# An antibody Fv against a PqqD family protein, edit by edit

Our starting design was an antibody Fv that sat across the strands and adjoining loops of a PqqD family protein from Neisseriales. Every structure and binding outcome here was computed, with no experiment behind it.

The starting design: VH: EVQLVESGGGLVQPGGSLRLSCAASGFTFSEYAMSWVRQAPGKGLEWVSVILDEEIIRYADSVKGRFTISRHNSKNTLYLQMNSLRAEDTAVYYCARGLTRLDVWGQGTTVTVSS VL: DIVMTQSPSFLSASVGDRVTITCRASQGNSKLLAWYQQKPGKAPKLLIYAADRLQSGVPSRFSGSGSGTEFTLTISSLQPEDFATYYCQQLYEGLKITFGQGTKLEIK

The target: MTNNLTLTSSVQRKDKDVAETEFENNVILLHIEHGKYYNFNETSSDLWRWLQEVTTGENLAEQLHQKYDCSLAQSQSDVLNFLHELLRADLLIHKS

In silico complex, binder last:
């Protein structure tokens, strides 16, 4: 059902019920209702920041590819995995 | 039932040490940030420290370098090791669950630092 | 250092009154402001979180509002059991928590 997320899907972070802070330059998200937290690594922190505006997985993968020395295919896989994790945590707005 | 119970308070001389414990029950302890908050006699609330996990820990400037927060998730227990204690550390110490909101509090344990 | 200042520090009011307590931060913020009630000899109790969200089990006469540097706690119709000290609390960048100095509410 929610597994129809693709690299061409329109996506944006859902941050209404989270507070964001930084720890050693990485993003930490704090869920306001549950009190759970999410500690992002360097690439996930960048992806989270880039999801502030509506975008696509394709755009995010290109941004990772340009910033980091990794293949576009690997960047696309990493982005899609990250977007699925955000969707499972109710942290992603997704329009197919 | 969600519960936090502090222990380990007592009377100690300046320069001494104490270790506080907070036993948690009724929730999945490992999923929550945990804090220590203190209140000196007749004074307001003062945040002391927070732990999310062993890599994400913060201290108030007044205790940094002297106090160490830790947790043992399989024992559902939060700790505060207090070293080089001073008279101004005299307070009731509460453990509290959360960070963006401190929604569960223990009853507190009293630490008195006096010659 | 960010300072949280509550006003008034002391308040005397009658049962049935509408009471407002203000919390002011010395600089801008994240709306991660909470309000706590503490009765003598007891641990604090959360009332309001995220500036305006009511904690489960808290009576609806309590409400919160505000943004930026000013926040308010309102008790719409004061009850005898509302005698307590009230604290605001903010979470700041770097995972630091700061409390206001407190407001003691006495029922007249």
């Amino acid at each position: 059902m929610t597994n129809n997320l693709t690299l061409t899907s329109s996506v944006q972070r859902k941050d209404k019920d989270v507070a964001e802070t930084e720890f050693e330059n990485n993003v930490i998200l704090l869920h306001i209702e549950h009190g759970k937290y999410y500690n992002f690594n360097e690439t996930s922190s960048d992806l989270w920041r880039w999801l502030q505006e509506v975008t696509t997985g394709e755009n995010l993968a290109e941004q990772l590819h340009q910033k980091y020395d990794c293949s576009l295919a690997q960047s696309q896989s990493d982005v899609l995995n990250f977007l699925h994790e955000l969707l499972r945590a109710d942290l992603l707005i997704h329009k197919s | 039932e969600v519960q936090l119970v502090e222990s380990g308070g007592g009377l100690v001389q300046p320069g001494g040490s104490l270790r506080l414990s907070c036993a948690a029950s009724g929730f999945t302890f490992s999923e929550y940030a945990m804090s220590w908050v203190r209140q000196a006699p007749g004074k307001g609330l003062e945040w002391v420290s927070v732990i999310l996990d062993e890599e994400i820990i913060r201290y108030a400037d007044s205790v940094k370098g002297r106090f160490t927060i830790s947790r043992h998730n399989s024992k559902n227990t939060l700790y505060l090791q207090m070293n080089s204690l001073r008279a101004e550390d005299t307070a009731v110490y509460y453990c509290a669950r959360g960070l963006t909101r401190l929604d569960v509090w223990g009853q507190g344990t009293t630490v008195t630092v006096s010659s | 250092d960010i300072v949280m200042t509550q006003s008034p520090s002391f308040l005397s009011a009658s049962v049935g009154d509408r009471v407002t307590i203000t919390c002011r931060a010395s600089q801008g913020n994240s709306k991660l402001l909470a309000w706590y009630q503490q009765k003598p000899g007891k641990a604090p109790k959360l009332l309001i979180y995220a500036a305006d969200r009511l904690q489960s089990g808290v009576p609806s006469r309590f409400s919160g509002s505000g943004s930026g540097t000013e926040f308010t706690l309102t008790i719409s119709s004061l009850q005898p059991e509302d005698f307590a000290t009230y604290y605001c609390q903010q979470l700041y960048e770097g995972l630091k928590i700061t409390f206001g100095q407190g407001t003691k509410l006495e029922i007249k």

I'll mark the binder's heavy and light chains with H: and L:, leaving target residues unprefixed. Numbering runs sequentially along each chain and follows no antibody scheme.

In the heavy chain's second loop, H:Leu52, H:Ile56 and H:Arg58 covered a largely hydrophobic patch of Phe23, Ile28, Tyr37 and Asn39. Its third loop reached Leu30 and Glu33, while H:Glu31 paired with Lys36. The light chain rested on Ala19, Thr21 and Ile32, and formed salt bridges to Asp17 and Glu33. Each variant was made from, and compared with, the best design so far, which I'll call the incumbent.

## 1. H:Glu55→Ile, H:Thr100→Lys and L:Leu95→Lys

H:Glu55 had grazed Phe23, H:Thr100 had rested on Leu30, and L:Leu95 on Thr21. If these edits were made, the prediction ran, binding would be severely compromised. No reliable pose emerged, so we can only suspect that the lysines brought charge where uncharged packing was needed.

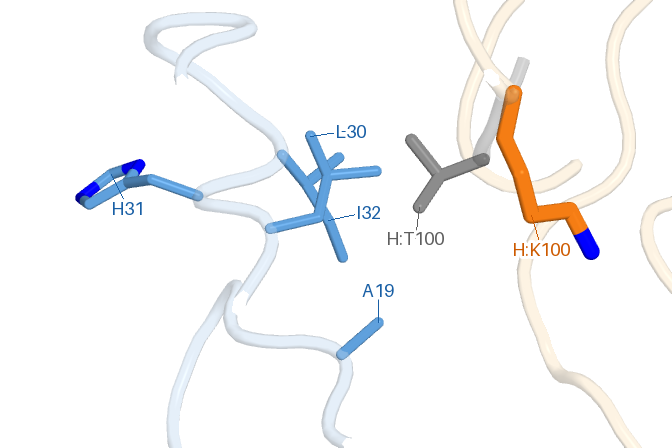
H:Thr100→Lys near Leu30 and Ile32, with the old side chain gray, the new one orange and target residues blue. Dashes in these pictures mark polar contacts in a single prediction; some don't hold up in repeat predictions, and the text doesn't count them.

## 2. H:Tyr32→Ser and H:Ala33→Met

The tyrosine had skimmed His34 and Gly35; the alanine had made no lasting contact. Judged against the incumbent, this variant's predicted hold was firmer, and both edits were carried forward. The methionine lay against Gly35 and Tyr37, the serine stayed clear, and H:Glu31 lost its salt bridge. Added nonpolar contact may have helped, though so might removing the tyrosine.

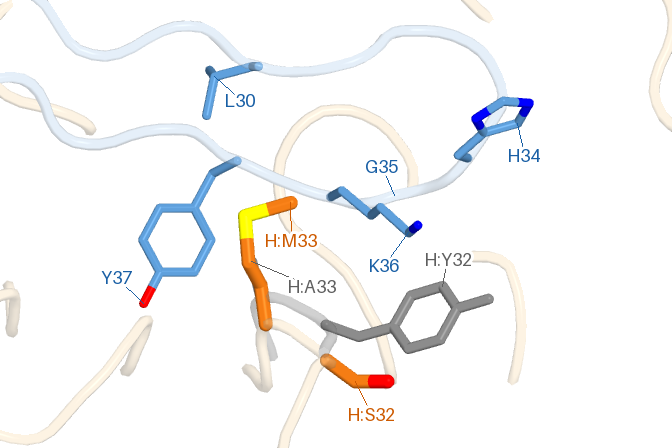
H:Ala33→Met and H:Tyr32→Ser beside His34, Gly35 and Tyr37.

## 3. H:Met33→Gln and L:Arg53→Ile

That methionine on Gly35 and Tyr37 was replaced, along with the arginine that bridged Asp17 and Glu33 and leaned on Ile32. The variant was predicted to be affinity-lowering. Both replacements made only glancing contact, and H:Leu52 lost its backbone hydrogen bond to Tyr37. Leaving the acidic pair without its arginine was a likely cost.

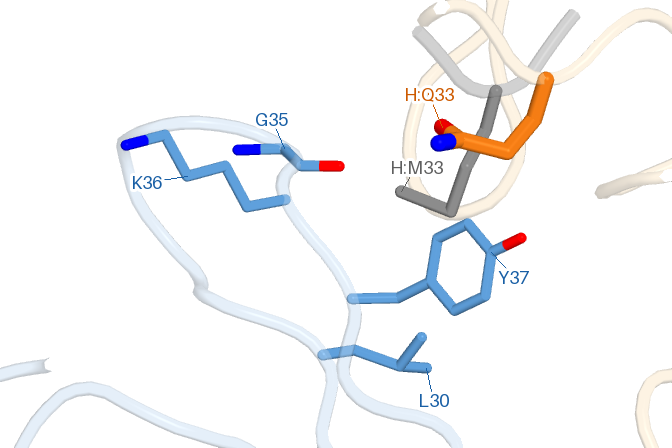
H:Met33→Gln with Leu30, Gly35 and Tyr37.

## 4. L:Leu32→Tyr and L:Tyr49→Trp

The leucine had sat on Ala19, while L:Tyr49, a framework residue, had covered Ile32 and hydrogen-bonded to Glu33. With these edits, binding would be expected to suffer. The new tyrosine reached Val18's backbone, but the tryptophan made no hydrogen bond to Glu33, and heavy-chain contacts with Phe23 and Leu30 fell away. Perhaps the larger rings tilted the binder.

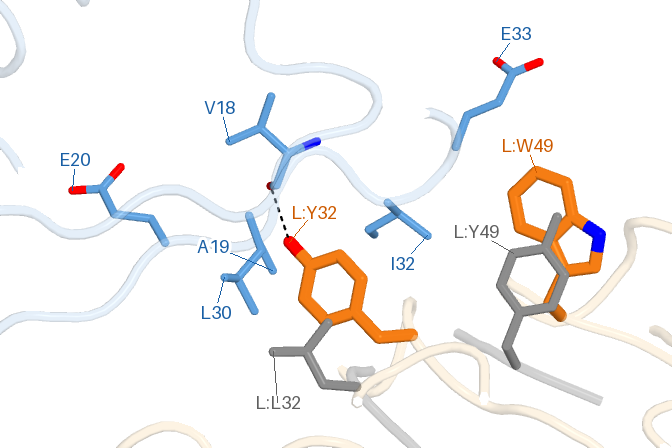
L:Leu32→Tyr and L:Tyr49→Trp among Val18, Ala19, Ile32 and Glu33.

## 5. H:Ile56→Val and L:Tyr49→Pro

The isoleucine had nestled among Phe23, Ile28 and Asn39, and the tyrosine against Ile32 and Glu33. Beside the incumbent's, the modelled hold was far looser. Neither replacement kept a steady contact. Valine may have been too short, and proline could have distorted the framework, weakening separate parts of the interface at once.

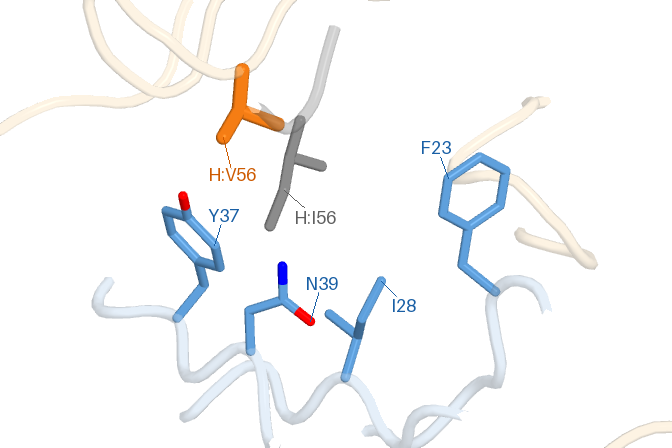
H:Ile56→Val with Phe23, Ile28 and Asn39.

## 6. H:Ile56→Phe, H:Leu99→Phe and H:Arg101→Lys

Here the same isoleucine changed, together with a leucine on Leu30 and an arginine bonded to Glu33's backbone. The combination was computed to be strongly affinity-lowering. H:Phe56 kept Phe23 and Ile28 but missed Asn39, H:Phe99 found no stable partner, and the lysine bonded to Ile32's backbone. H:Met33 also lost its packing, suggesting that the rings displaced their neighbours.

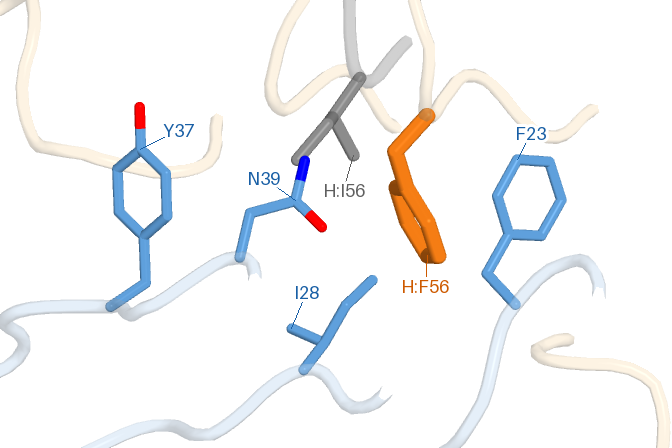
H:Ile56→Phe beside Phe23, Ile28 and Asn39.

## 7. H:Asp53→Asn and H:Arg101→Lys

The aspartate had hydrogen-bonded to Tyr37, and the arginine to Glu33's backbone. If both were swapped, predicted binding would be essentially untouched, so the incumbent stayed. Each replacement preserved its predecessor's bond. That made the lysine an unlikely sole cause of the previous variant's decline.

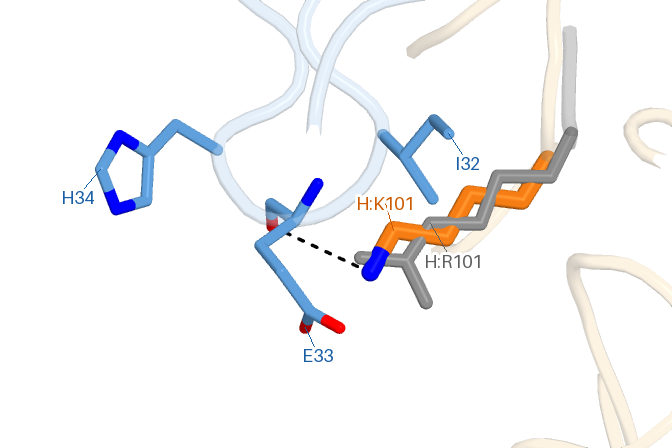
H:Arg101→Lys near Ile32, Glu33 and His34.

## 8. H:Ser32→Tyr, H:Ile56→Phe and H:Arg101→Lys

The serine had stood clear of the target, the isoleucine had met Phe23, Ile28 and Asn39, and the arginine had held Glu33's backbone. Against the incumbent, the predicted grip was much looser. The phenylalanine retained only Ile28, while the tyrosine and lysine merely brushed the target. With lysine tolerated in variant 7, suspicion fell on the aromatic edits.

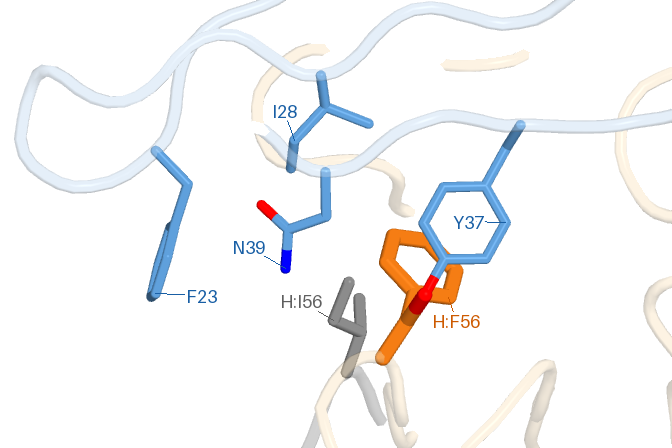
H:Ile56→Phe with Phe23, Ile28, Tyr37 and Asn39.

## 9. H:Leu52→Trp, H:Asp53→Tyr and H:Ile56→Val

These edits shared a loop, where the leucine's backbone and the aspartate had bonded to Tyr37, beside the isoleucine's hydrophobic patch. The prediction classed this variant as sharply affinity-lowering. Tryptophan spread over Ile28, Tyr37, Tyr38 and Asn39, but the tyrosine disengaged and the valine kept only Phe23. H:Thr100 and H:Arg101 lost contacts too, so the added bulk may have unseated the heavy chain.

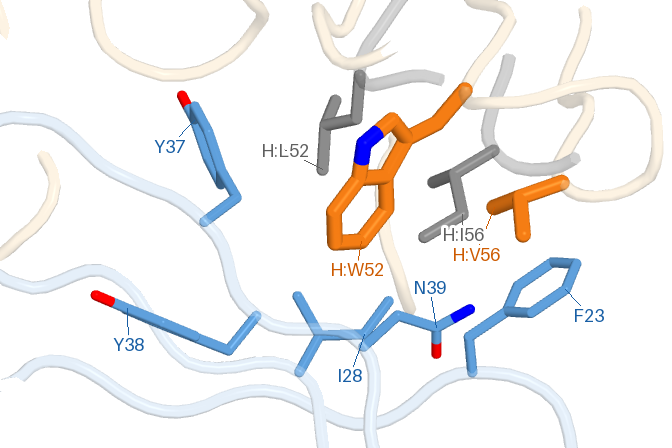
H:Leu52→Trp and H:Ile56→Val among Phe23, Ile28, Tyr37 and Tyr38.

## 10. H:Met33→Asn, L:Leu32→Thr and L:Tyr49→Leu

The methionine had covered Gly35 and Tyr37, the leucine Ala19, and the tyrosine Ile32 and Glu33. Were all three changed, binding would be expected to stay about level, and the incumbent remained. Each replacement touched only lightly, but H:Ile56 gained Tyr37 and L:Lys31 gained Ala19. Those neighbours may have made up the difference.

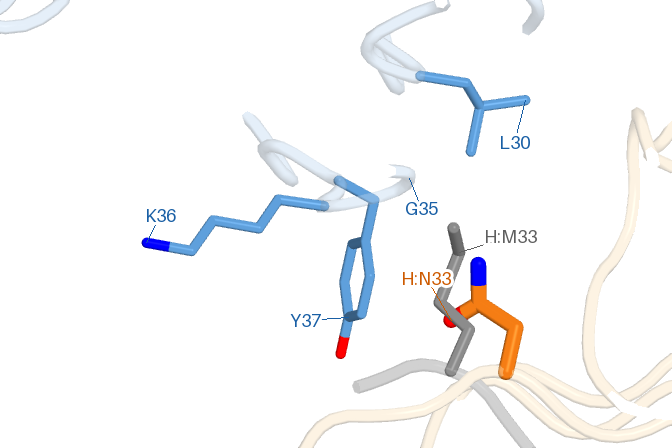
H:Met33→Asn near Leu30, Gly35 and Tyr37.

## 11. H:Met33→Phe and H:Asp53→Val

Both old residues had engaged Tyr37, the methionine by packing and the aspartate by a hydrogen bond. Relative to the incumbent, the computed hold was looser. Phenylalanine covered Leu30, Gly35 and Tyr37, and valine also met Tyr37, but the hydrogen bonds from H:Asp53 and H:Leu52 were gone. Extra hydrophobic contact apparently did not repay that loss.

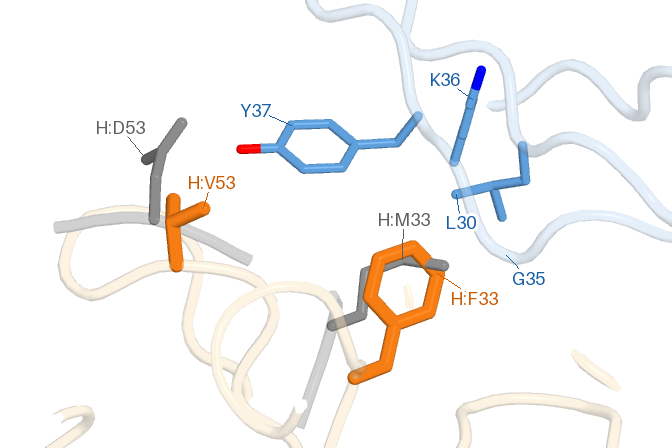
H:Met33→Phe and H:Asp53→Val with Leu30, Gly35 and Tyr37.

## 12. H:Arg101→Ser, L:Tyr49→Arg and L:Gly94→Lys

The arginine and tyrosine had both hydrogen-bonded to Glu33, while the glycine had grazed Glu22. This variant was modelled as affinity-lowering. The new arginine formed a salt bridge with Glu33 and the lysine's backbone bonded to Thr21, but the serine fell out of contact. Losing the long side chain and the tyrosine's packing plausibly outweighed those gains.

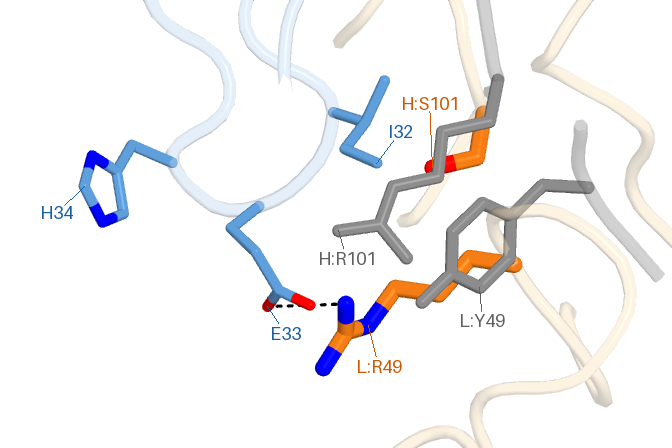
L:Tyr49→Arg and H:Arg101→Ser beside Ile32 and Glu33.

## 13. H:Glu55→Asp, H:Arg101→Lys and H:Leu102→Asn

The glutamate had brushed Phe23, the arginine had bonded to Glu33's backbone, and the leucine had lacked a steady target partner. If these edits were made, predicted binding would be improved, and this variant became the incumbent.

The lysine formed a salt bridge with Glu33 and a backbone-to-backbone bond with Ile32. H:Glu31 regained Lys36 and bonded to Tyr37's backbone, while H:Met33's packing and H:Asp53's bond on Tyr37 were lost. Since lysine had brought no gain in variant 7, its companions may have helped reseat the loops, though neither gained a contact itself.

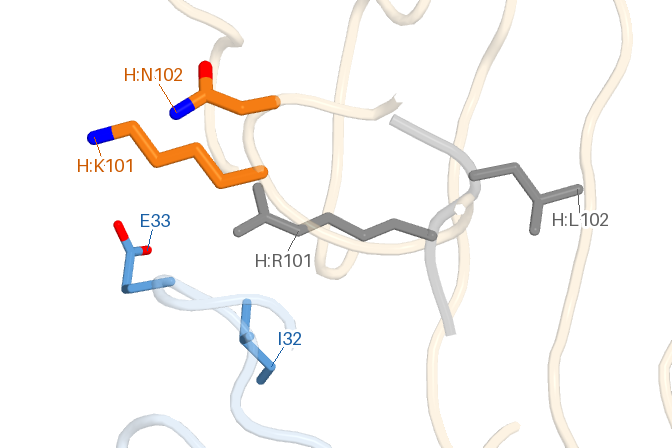
H:Arg101→Lys and H:Leu102→Asn near Ile32 and Glu33, with the old binder laid onto the new pose.

## 14. H:Leu99→Phe and L:Ala50→Met

In the new incumbent, this leucine had no consistent contact, and the alanine sat against Ile32. By comparison, the variant's predicted hold was far looser. Methionine still met Ile32 and phenylalanine skimmed Leu30 and Ile32, but H:Glu31 and L:Leu95 lost backbone hydrogen bonds. Crowding around Ile32 seemed a reasonable explanation.

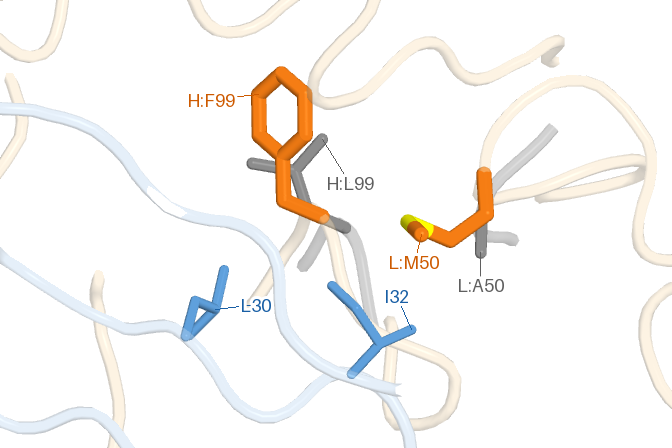
L:Ala50→Met and H:Leu99→Phe with Leu30 and Ile32.

## 15. H:Ser30→Tyr, H:Ile56→Leu and L:Arg53→Glu

The serine had grazed Tyr37, and the isoleucine had occupied its usual patch. The arginine had held Asp17, Glu33 and Lys16's backbone. The variant was predicted to be heavily affinity-lowering. Both heavy-chain replacements kept the old contacts, but the glutamate disengaged and nearby light-chain packing loosened. Repulsion from the target's acidic pair was the likeliest culprit.

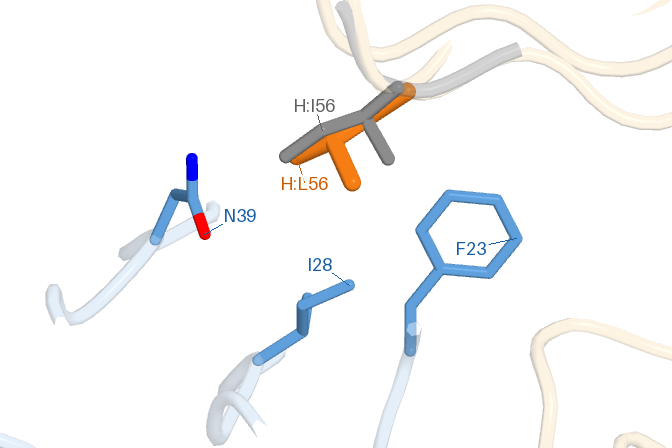
H:Ile56→Leu among Phe23, Ile28 and Asn39.

## 16. L:Arg53→Leu and L:Leu95→Phe

That arginine on Asp17 and Glu33 changed again, now with a leucine that had touched Phe23 and bonded through its backbone to Thr21. With both edits, modelled binding would be badly compromised. L:Leu53 made no steady contact, and the phenylalanine settled on Thr21 and Ile28, while H:Leu52 lost Ile28. Missing salt bridges and an intruding ring could both have contributed.

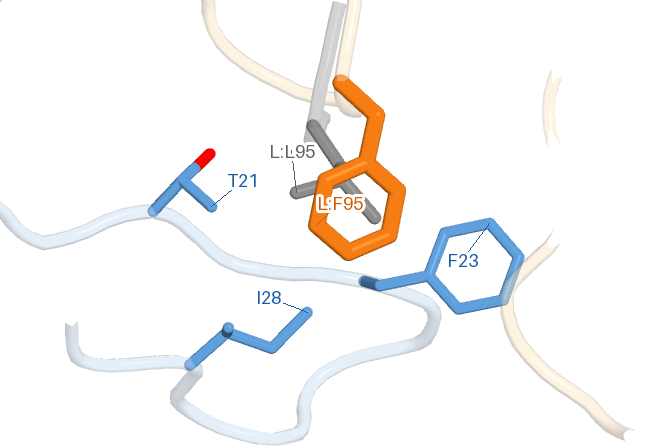
L:Leu95→Phe beside Thr21, Phe23 and Ile28.

## 17. H:Glu31→Ser, H:Leu99→Ile and H:Lys101→Arg

The glutamate had engaged Lys36 and Tyr37, the lysine Ile32 and Glu33, and the leucine nothing steadily. Judged against the incumbent, the computed grip was looser. Isoleucine reached Leu30 and arginine kept the Glu33 salt bridge, but serine only grazed Gly35. H:Met33 and H:Asp53 resumed their earlier contacts, which apparently could not replace the Lys36 pairing and the lost backbone bonds.

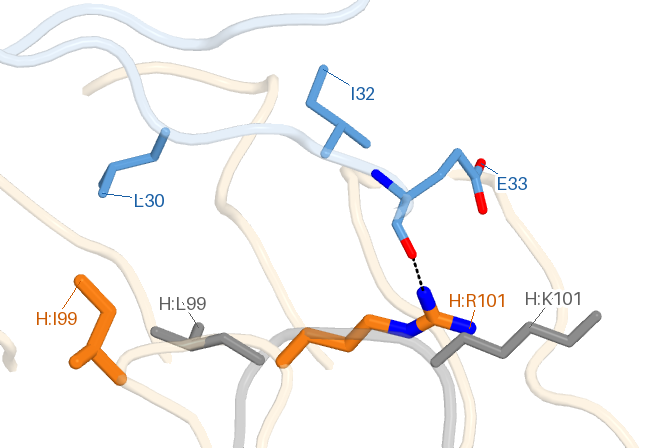
H:Lys101→Arg and H:Leu99→Ile near Leu30, Ile32 and Glu33, with the old binder superimposed on the new pose.

## 18. L:Tyr49→Gly and L:Gly94→Tyr

The tyrosine had lain against Ile32 and Glu33, and the glycine's backbone had bonded to Thr21 and Glu22. The prediction marked this variant as affinity-lowering. L:Tyr94 preserved those backbone bonds, whereas L:Gly49 lost contact and H:Arg58 left Phe23. Removing the side chain beside Ile32 was probably the greater cost.

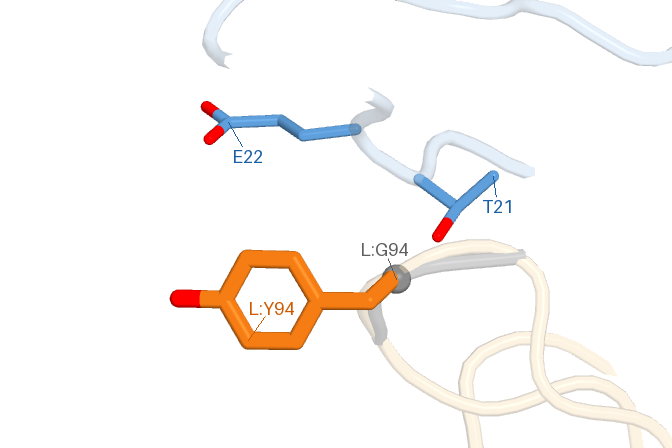
L:Gly94→Tyr with Thr21 and Glu22.

## The best design and what the target wants

The best design was variant 13, carrying H:Tyr32→Ser, H:Ala33→Met, H:Glu55→Asp, H:Arg101→Lys and H:Leu102→Asn. Its predicted binding was far better than the starting design's, with moderate confidence in the modelled interface.

Its sequence: VH: EVQLVESGGGLVQPGGSLRLSCAASGFTFSESMMSWVRQAPGKGLEWVSVILDEDIIRYADSVKGRFTISRHNSKNTLYLQMNSLRAEDTAVYYCARGLTKNDVWGQGTTVTVSS VL: DIVMTQSPSFLSASVGDRVTITCRASQGNSKLLAWYQQKPGKAPKLLIYAADRLQSGVPSRFSGSGSGTEFTLTISSLQPEDFATYYCQQLYEGLKITFGQGTKLEIK

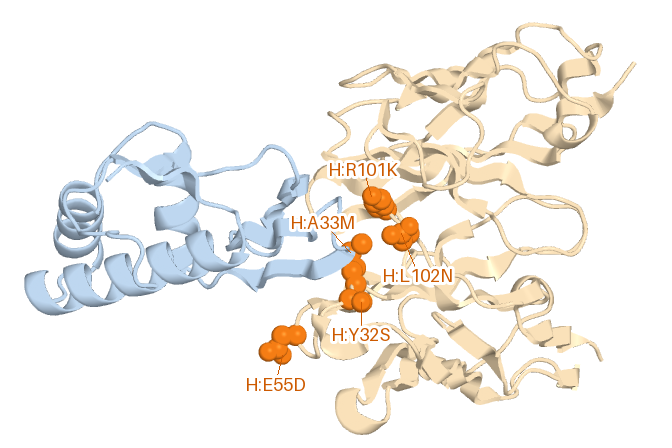
The whole final complex, with the target pale blue, the binder pale orange and side chains that differ from the start as orange spheres.

So what did this target want? Edits always came in groups, so each preference is an inference. The predictions favored complementary charges: L:Arg53 at Asp17 and Glu33, H:Lys101 at Glu33, and H:Glu31 at Lys36. They also favored medium-sized aliphatic residues over Phe23, Ile28 and Tyr37, namely H:Leu52, H:Ile56 and L:Leu95. Every variant that replaced H:Ile56 fared far worse, even with valine or leucine.

Around Leu30 and Ile32, the favored residues were compact ones, H:Thr100 and L:Ala50, alongside L:Tyr49, where leucine was tolerated in one combination. Backbone hydrogen bonds to Thr21, Glu22, Ile32 and Tyr37 completed the interface.

The predictions argued against removing or reversing L:Arg53's charge, putting lysines into uncharged packing sites, and adding large aromatic rings, which often gained local contacts while others fell away. They favored a binder with matched charges and side chains small enough to let its backbone come close.